Side-chain replacements in a nanobody against an excisionase-family DNA binding domain

The target was a DNA binding domain of the excisionase family: MTKEIFLSGMTADQLSEMIRESLRNELRQLHPEPSAETPNYLTRRETARRLRISLVTLNDWVNRGRIRAHKIGGRVLFCDSDVEAALHRIVPIKSR

The starting nanobody, numbered sequentially along its chain, was: QVQLVETGGGLVQPGGSLKLSCAASGSTDNIEETGWYRQAPGKQRELVATMDIEGYINSEDSVKGRFTISRDNAKNTVYLQMNSLKPEDTAVYYCNAAKYDGNFKPYWGQGTQVTVSS

Backbone model:
């Protein structure tokens, strides 16, 4: 389940800009450009590294619904916001 | 199909060392991650250490500084050097290889017993 971020005090212009930016990122996923900016999606390995888990554990989390995977063009990708939400929801502060 | 065979387990006193080996055979292309997990009686299997294809290592905090994962690509073998062993390290140790060729498929060995006891 995707964790929502609440933004209080947001004007209509700020909301419109967020929607436009999200749409632009989705269009880049459908028609990738050779531009420097990457989409806000992560690969399986990038996601596992960000979450500090193995690929086996990541696959288990997907199967259990702990994180949402997107199949886009035959690839398995993870939305950056969903990965960040998983960090906050699960927050076991690991001892170093 | 990937077959994994673990060796090197055994009985050791606290403070001792063991080196586990896991030899992979079969269709070993597209393996993206290899590693070691362990399962003590009555507990869930837990990650010990993994290494991905680029050499990034992920390991459990309780074994950092004591256990070292390494890999010999020419032999399709992954190792776990275990030093300063403690009774709580007692478990069956499983080798894993995670393969992705359009579908995610983890392969597991049969396990090798490690017992740390005086």
């Amino acid at each position: 389940m995707t964790k929502e971020i609440f933004l209080s005090g947001m004007t209509a212009d700020q909301l419109s800009e967020m929607i436009r930016e999200s749409l632009r990122n989705e269009l880049r996923q459908l028609h990738p450009e050779p531009s420097a900016e990457t989409p806000n999606y992560l690969t399986r390995r990038e996601t596992a590294r960000r979450l500090r888990i193995s690929l086996v554990t990541l696959n288990d989390w997907v199967n259990r619904g702990r994180i949402r995977a997107h199949k886009i063009g035959g690839r398995v990708l993870f939305c950056d916001s969903d990965v960040e939400a998983a960090l906050h929801r699960i927050v076991p502060i690991k001892s170093r | 199909q990937v077959q994994l065979v673990e060796t090197g387990g055994g009985l050791v006193q606290p403070g001792g060392s063991l080196k586990l080996s896991c030899a992979a055979s079969g269709s070993t292309d597209n393996i993206e991650e290899t590693g070691w997990y362990r399962q003590a009686p009555g507990k869930q299997r837990e990650l010990v250490a993994t290494m991905d294809i680029e050499g990034y290592i992920n390991s459990e905090d309780s074994v950092k500084g004591r256990f070292t994962i390494s890999r010999d690509n020419a032999k399709n073998t992954v190792y776990l050097q275990m030093n300063s062993l403690k009774p709580e390290d007692t478990a069956v140790y499983y080798c894993n290889a995670a393969k992705y060729d359009g579908n995610f498929k983890p392969y597991w060995g049969q396990g090798t017993q490690v017992t740390v006891s005086s």

All structures and binding outcomes here were computed predictions, and none was checked by experiment.

Round 1 made E32Y+N96D in the starting design, the first template, and computed binding went down sharply. In CDR1, E32 had formed a salt bridge with target R44, while N96 in CDR3 only grazed target V56. The variant could not be placed reliably on the target. Losing the charge pair, adding a ring or putting an acid near a valine could each have been responsible.

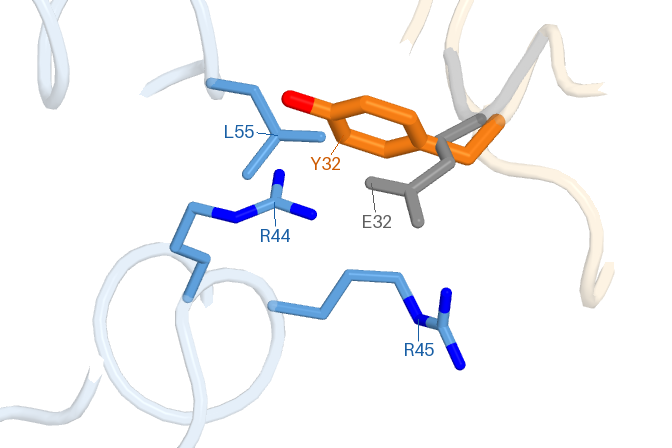
E32Y near target R44, R45 and L55, overlaid on the template's pose, with the old side chain gray, the new one orange and target residues blue. Only one of the repeated predictions is pictured each time, with dashes for its possible hydrogen bonds; a bond that most other predictions lack is treated as absent in the text.

Round 2 tried F104M in CDR3, which was predicted to weaken binding. The phenylalanine had rested against L55, V56 and N59 on a target helix. Methionine kept L55 and N59, reached R44 and made a backbone hydrogen bond to N59, while binder P106 took up contact with V56. These contacts did not explain the loss, though a flexible chain may cost more to hold in place.

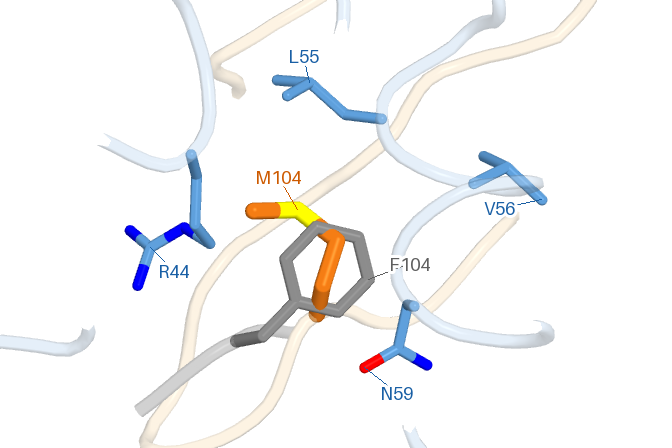
F104M with target R44, L55, V56 and N59.

With A98G+Y100R in round 3, predicted affinity decreased. In the binder's CDR3, A98 had brushed target V56 and Y100 had lain against target R44. No dependable pose emerged afterward. An arginine facing another arginine invites repulsion, and glycine can loosen a loop, but the two effects were not separated.

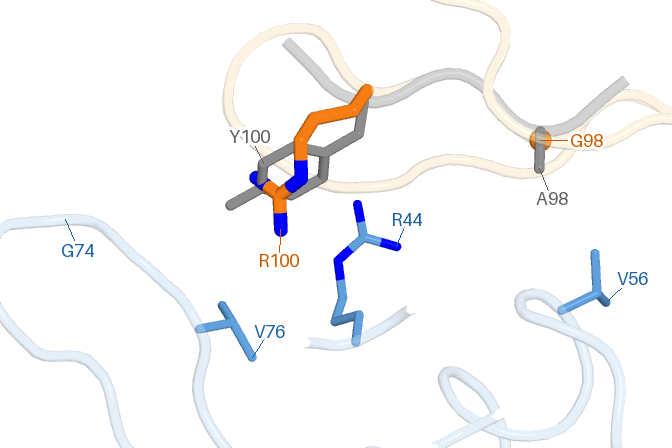
Y100R and A98G with target R44, V56, G74 and V76.

Round 4 made Y100D alone, and computed binding went up. Where tyrosine had simply leaned on target R44, aspartate formed a salt bridge with it. Binder E32 gave up its own bridge to R44, binder F104 gained contact with that arginine, and binder N58 settled against target I53. Binder K64 also no longer lay near the like charge of target R52. An acid at position 100 appeared to suit this basic patch, and the variant became the template.

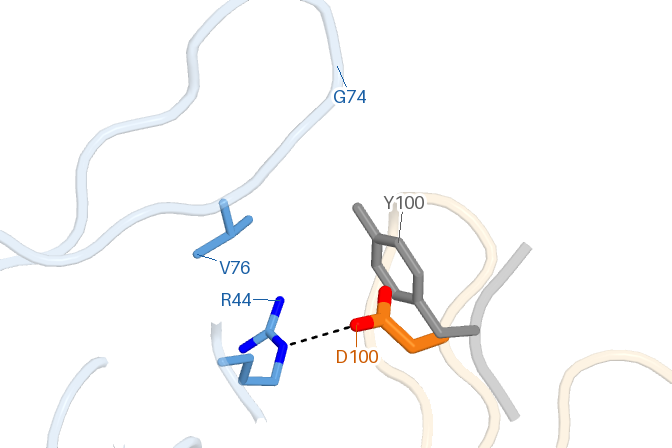
Y100D with target R44, G74 and V76.

In round 5, D52T+I53N in CDR2 was expected to hurt badly. Both original side chains had touched target R45, and D52 had also formed a salt bridge with target R49. The variant had no trustworthy pose. It had lost a charge and a hydrophobic side chain together, so neither could be singled out.

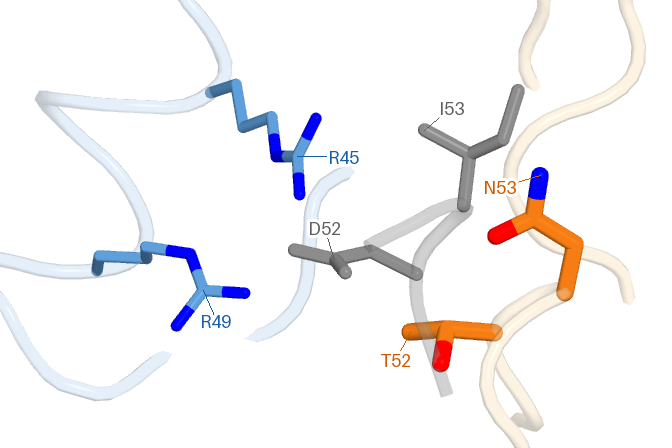
D52T and I53N with target R45 and R49.

Round 6 tested F104L, and predicted affinity stayed about the same. Leucine kept the contacts with target R44, L55 and N59 and let go of V56. The aromatic ring therefore seemed dispensable, and losing V56 was unlikely to be the whole reason methionine had fared worse. The template kept F104.

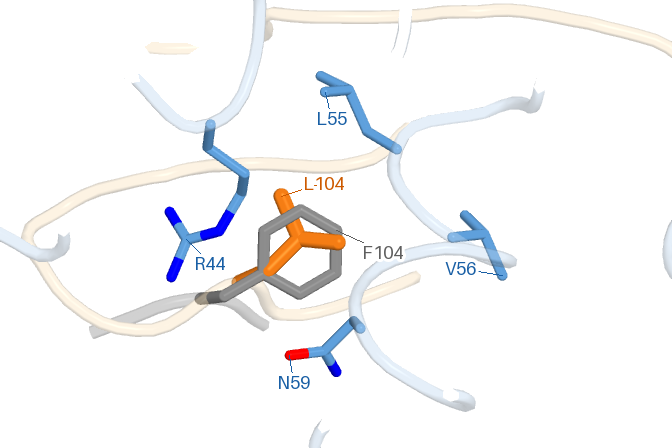
F104L with target R44, L55, V56 and N59.

Y56S+F104W, in round 7, was predicted to weaken binding greatly. Binder Y56 in CDR2 had lain along target R49, and F104 had covered target R44, L55, V56 and N59. Neither new residue could be assigned contacts with confidence. Serine may have left the arginine uncovered, or tryptophan may have been too large for its site.

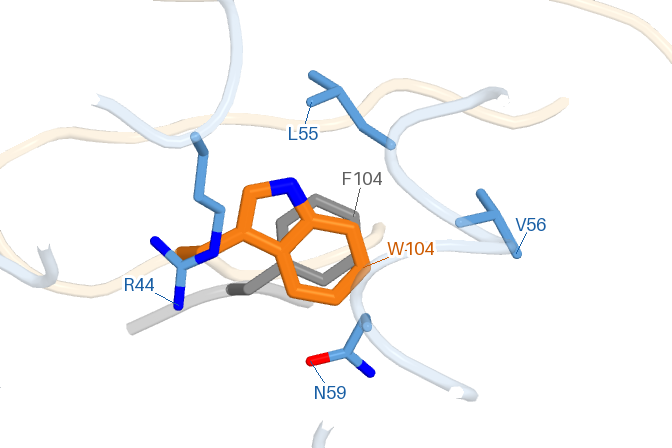
F104W with target R44, L55, V56 and N59.

Round 8 introduced P106Y in CDR3, and computed binding went down. Proline had only skimmed target V56, whereas tyrosine made full contact with it. That added contact did not account for the result. One possibility was that proline's rigid backbone had helped shape the loop.

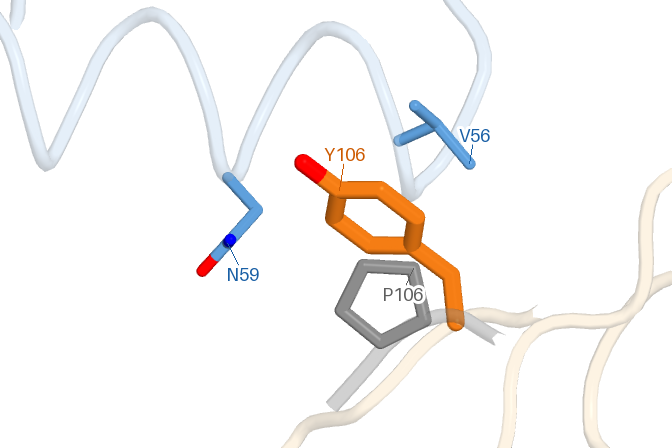
P106Y with target V56 and N59.

Round 9 combined D52Q+N58L+A98M+F104L, and predicted affinity increased. In CDR2, Q52 traded the salt bridge with target R49 for a hydrogen bond, stayed against target R45 and added a hydrogen bond to its backbone. L58 gave up asparagine's hydrogen bond to the backbone of target I53 but spread across the target loop of R52, I53 and S54.

In CDR3, M98 reached target L55 and V56, where alanine had hardly made contact, while L104 retained only target R44 and N59. Methionine thus covered the hydrophobic pair that position 104 had vacated. Better coverage plausibly helped, although no single replacement could take the credit. All four entered the template.

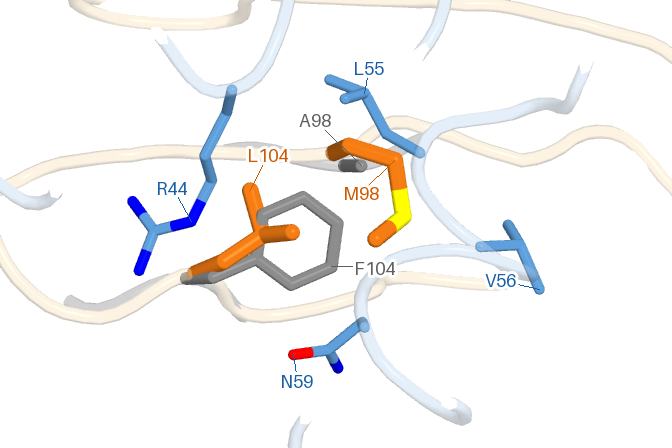
F104L and A98M with target R44, L55, V56 and N59.

L58F, in round 10, was expected to hurt. Leucine had fitted against target R52, I53 and S54, but phenylalanine held no lasting contact with the target. Since both are hydrophobic, shape was the likelier issue: a flat, rigid ring may not follow this loop as leucine did.

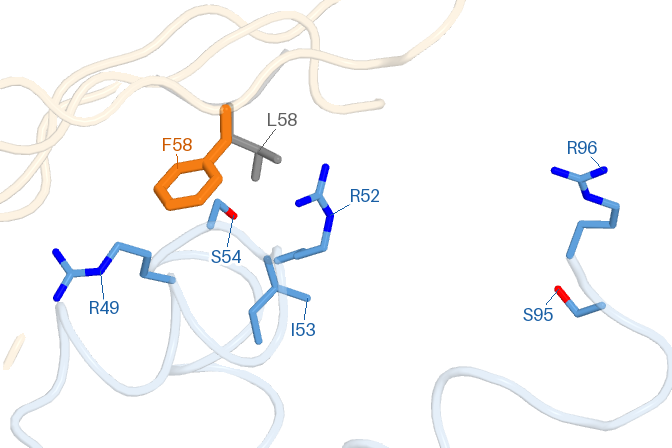
L58F with target R49, R52, I53, S54, S95 and R96.

In round 11, E33K in CDR1 made computed binding go down steeply. The glutamate had nestled against target S54 and L55 and hydrogen bonded to the L55 backbone. With lysine, no convincing pose remained. Backbone NH groups at the start of a helix often welcome a carboxylate, and lysine could not have accepted such a bond. It also brought positive charge to an arginine-rich surface.

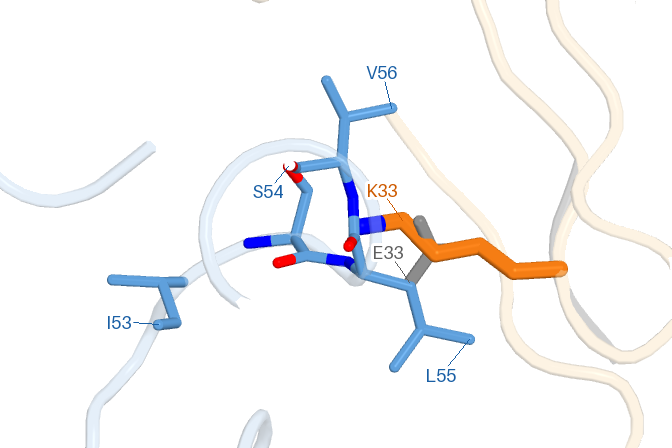
E33K with target I53, S54, L55 and V56, overlaid on the template's pose.

Round 12 made E32I, and predicted affinity decreased greatly. In this template, binder E32 lay against target R45 and formed a salt bridge with it. The isoleucine variant's placement was uncertain. The cause could have been the missing charge or the bulk of a side chain that branches close to the backbone.

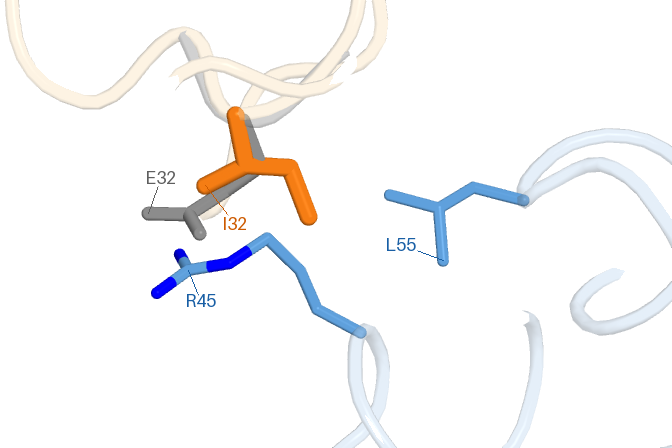
E32I with target R45 and L55, overlaid on the template's pose.

Round 13 brought Q52D+D100Y+N103R+L104F, which was predicted to weaken binding severely. The nanobody adopted a different pose. Binder D52 had no steady partner, so glutamine's hydrogen bonds to target R45 and R49 were gone. Y100 lay against target A69, K71 and V76 instead of pairing with R44.

Binder F104 kept target R44 and N59 and added V62, V76 and a backbone hydrogen bond to N63. Position 103, formerly just within reach of target R44 and K71, now grazed N63. The new contacts apparently did not make up for the lost polar ones. Three of these replacements restored starting residues, a reminder that a side chain's contacts depend on its surroundings.

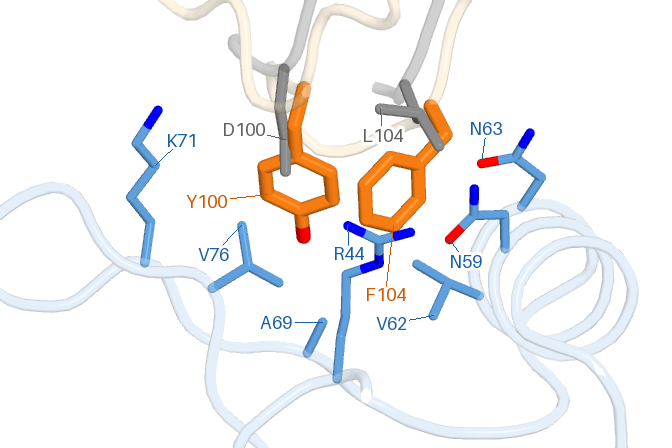
L104F and D100Y with target R44, N59, V62, N63, A69, K71 and V76, the old binder overlaid on the new pose.

For T50E+L58Y in round 14, computed binding went down a long way. Binder T50 in CDR2 had been in marginal contact with target S54, and L58 had covered the target's R52 to S54 loop. No reliable pose was found. The result agreed with a ring fitting poorly at position 58, though the longer, charged glutamate may also have contributed.

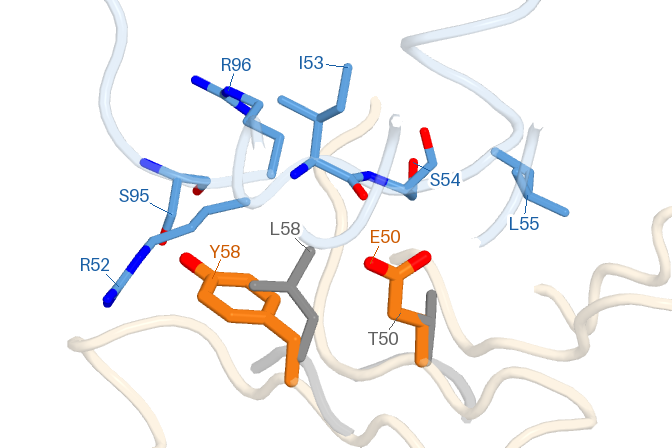
L58Y and T50E with target R52, I53, S54, L55, S95 and R96, overlaid on the template's pose.

Round 15 tried E33Y+T50V+I53V+L58F, a set expected to hurt considerably. It removed the glutamate bonded to the target L55 backbone, altered the threonine beside target S54, shortened the isoleucine touching target R45 and replaced the leucine on the target loop. The resulting contacts could not be established. L58F had already been unfavorable alone, and the change at position 33 was another likely cause.

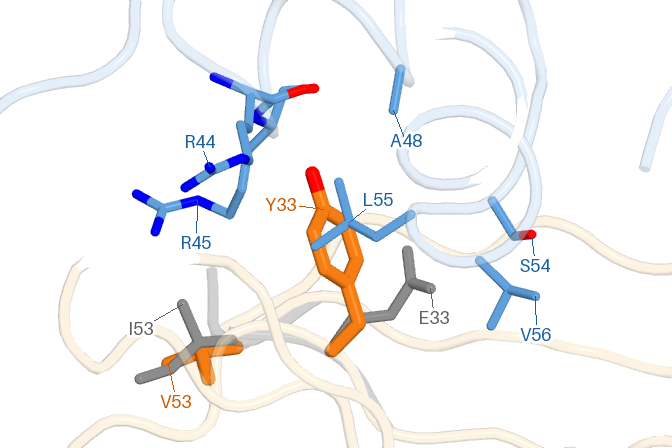
E33Y and I53V with target R44, R45, A48, S54, L55 and V56, overlaid on the template's pose.

In round 16, E32V+E33I+I53L+Y56H made predicted affinity decrease markedly, and left the pose unresolved. Binder E32 and I53 had met target R45, E33 had held target S54 and L55, and Y56 had rested on target R49. Exchanging both CDR1 acids for branched hydrophobic residues echoed earlier losses at those positions, but the blame could not be apportioned.

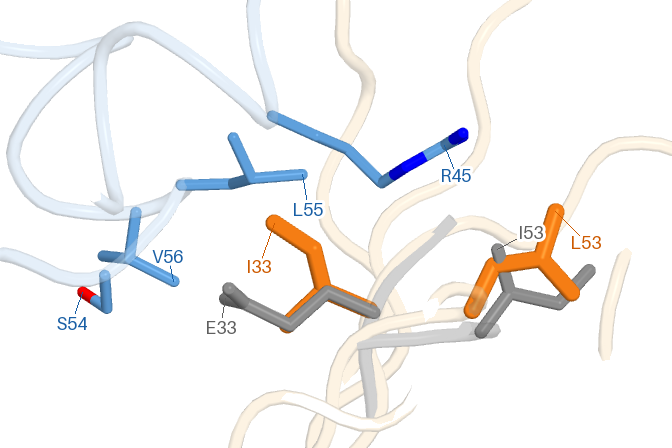
E33I and I53L with target R45, S54, L55 and V56, overlaid on the template's pose.

Round 17 paired E32A+Y56W and was predicted to strengthen binding. Alanine lost the salt bridge to target R45 but still touched that residue. Tryptophan kept tyrosine's contact with target R49 and extended to target R52. Binder Q52 also drew closer against target R49, and D100 against target R44.

A broad indole ring is well suited to lying along arginines, though neither replacement was tested alone. The salt bridge at position 32 was evidently dispensable in this setting, suggesting that shape had contributed to isoleucine's poor showing. Both replacements joined the template.

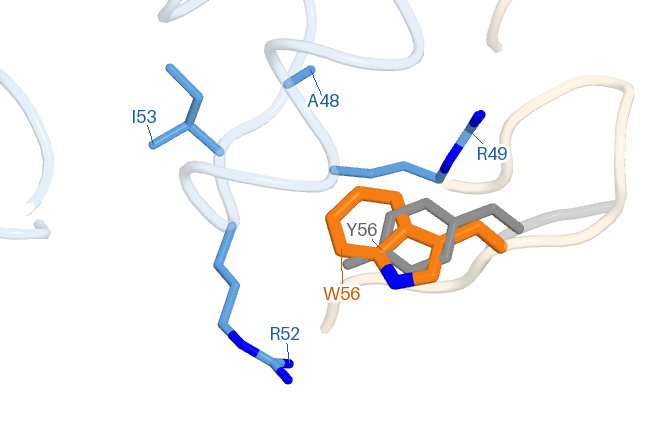
Y56W with target A48, R49, R52 and I53.

With T50Y in round 18, computed binding went down drastically. Threonine had only just reached target S54, and the tyrosine variant gave no credible pose. A light contact need not mean spare room, and the ring may have crowded the interface or the binder's own side chains.

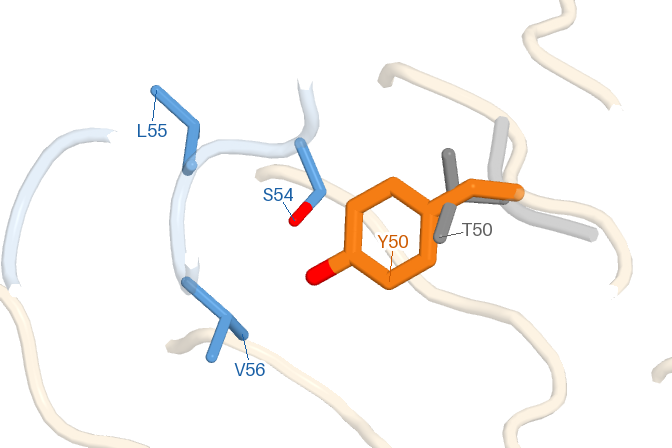
T50Y with target S54, L55 and V56.

Round 19 made D100Y+L104W, and predicted affinity decreased heavily. Binder D100 had formed a salt bridge with target R44, and L104 had sat against target R44 and N59. Where the new rings lay was uncertain. Undoing the favorable aspartate probably cost something, and tryptophan at 104 may have added crowding.

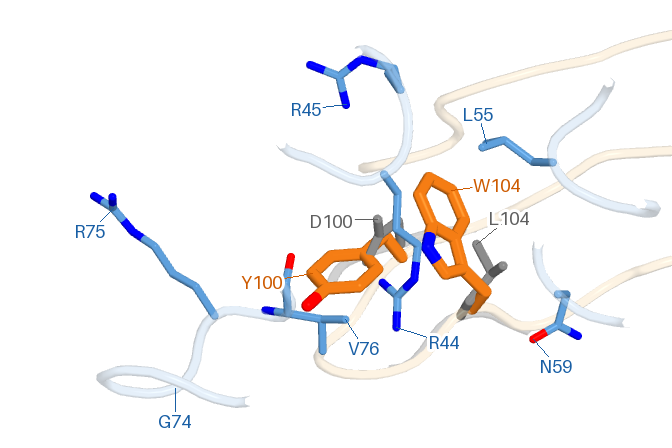
L104W and D100Y with target R44, R45, L55, N59, G74, R75 and V76, overlaid on the template's pose.

The best design overall was the template from round 17, carrying E32A+D52Q+Y56W+N58L+A98M+Y100D+F104L. Its interface was modelled with confidence, and its computed binding was far above that of the starting nanobody.

Its sequence was: QVQLVETGGGLVQPGGSLKLSCAASGSTDNIAETGWYRQAPGKQRELVATMQIEGWILSEDSVKGRFTISRDNAKNTVYLQMNSLKPEDTAVYYCNAMKDDGNLKPYWGQGTQVTVSS

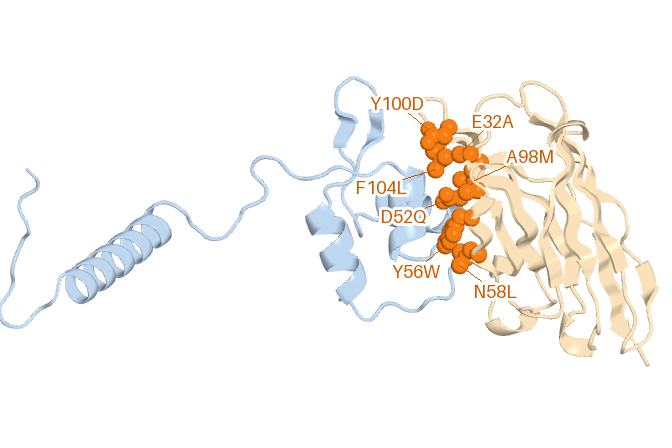
The final complex, with the target pale blue, the binder pale orange and the side chains that differ from the start as orange spheres.

The predictions favored a binder that met the target's arginines with well-placed acids, hydrogen bonds and broad side chains. Binder D100 paired with target R44, and binder E54, never varied, paired with target R45 and R49. Neutral Q52 hydrogen bonded to the R45 backbone and to R49, while W56 covered target R49 and R52. Binder I53 and a small alanine at 32 lay against R45, so not every site facing an arginine needed a charge.

Around the target's R52 to S54 loop and the following helix, the predictions favored glutamate at binder position 33 for the backbone bond to L55, and aliphatic side chains for coverage. These were L58 on the loop, M98 on target L55 and V56, and L104 on target R44 and N59. The unchanged framework residues Y37 and W108 also touched target V56, with Y37 hydrogen bonding to target S54.

Single replacements argued against lysine at binder position 33, isoleucine at 32, tyrosine at 50 or 106, phenylalanine at 58 and methionine at 104. Arginine at 100 and tryptophan at 104 appeared only in unfavorable combinations, so the case against them was less certain. Overall, the predictions favored keeping the polar anchors, avoiding added positive charge and using bulk only where it fitted the target's surface.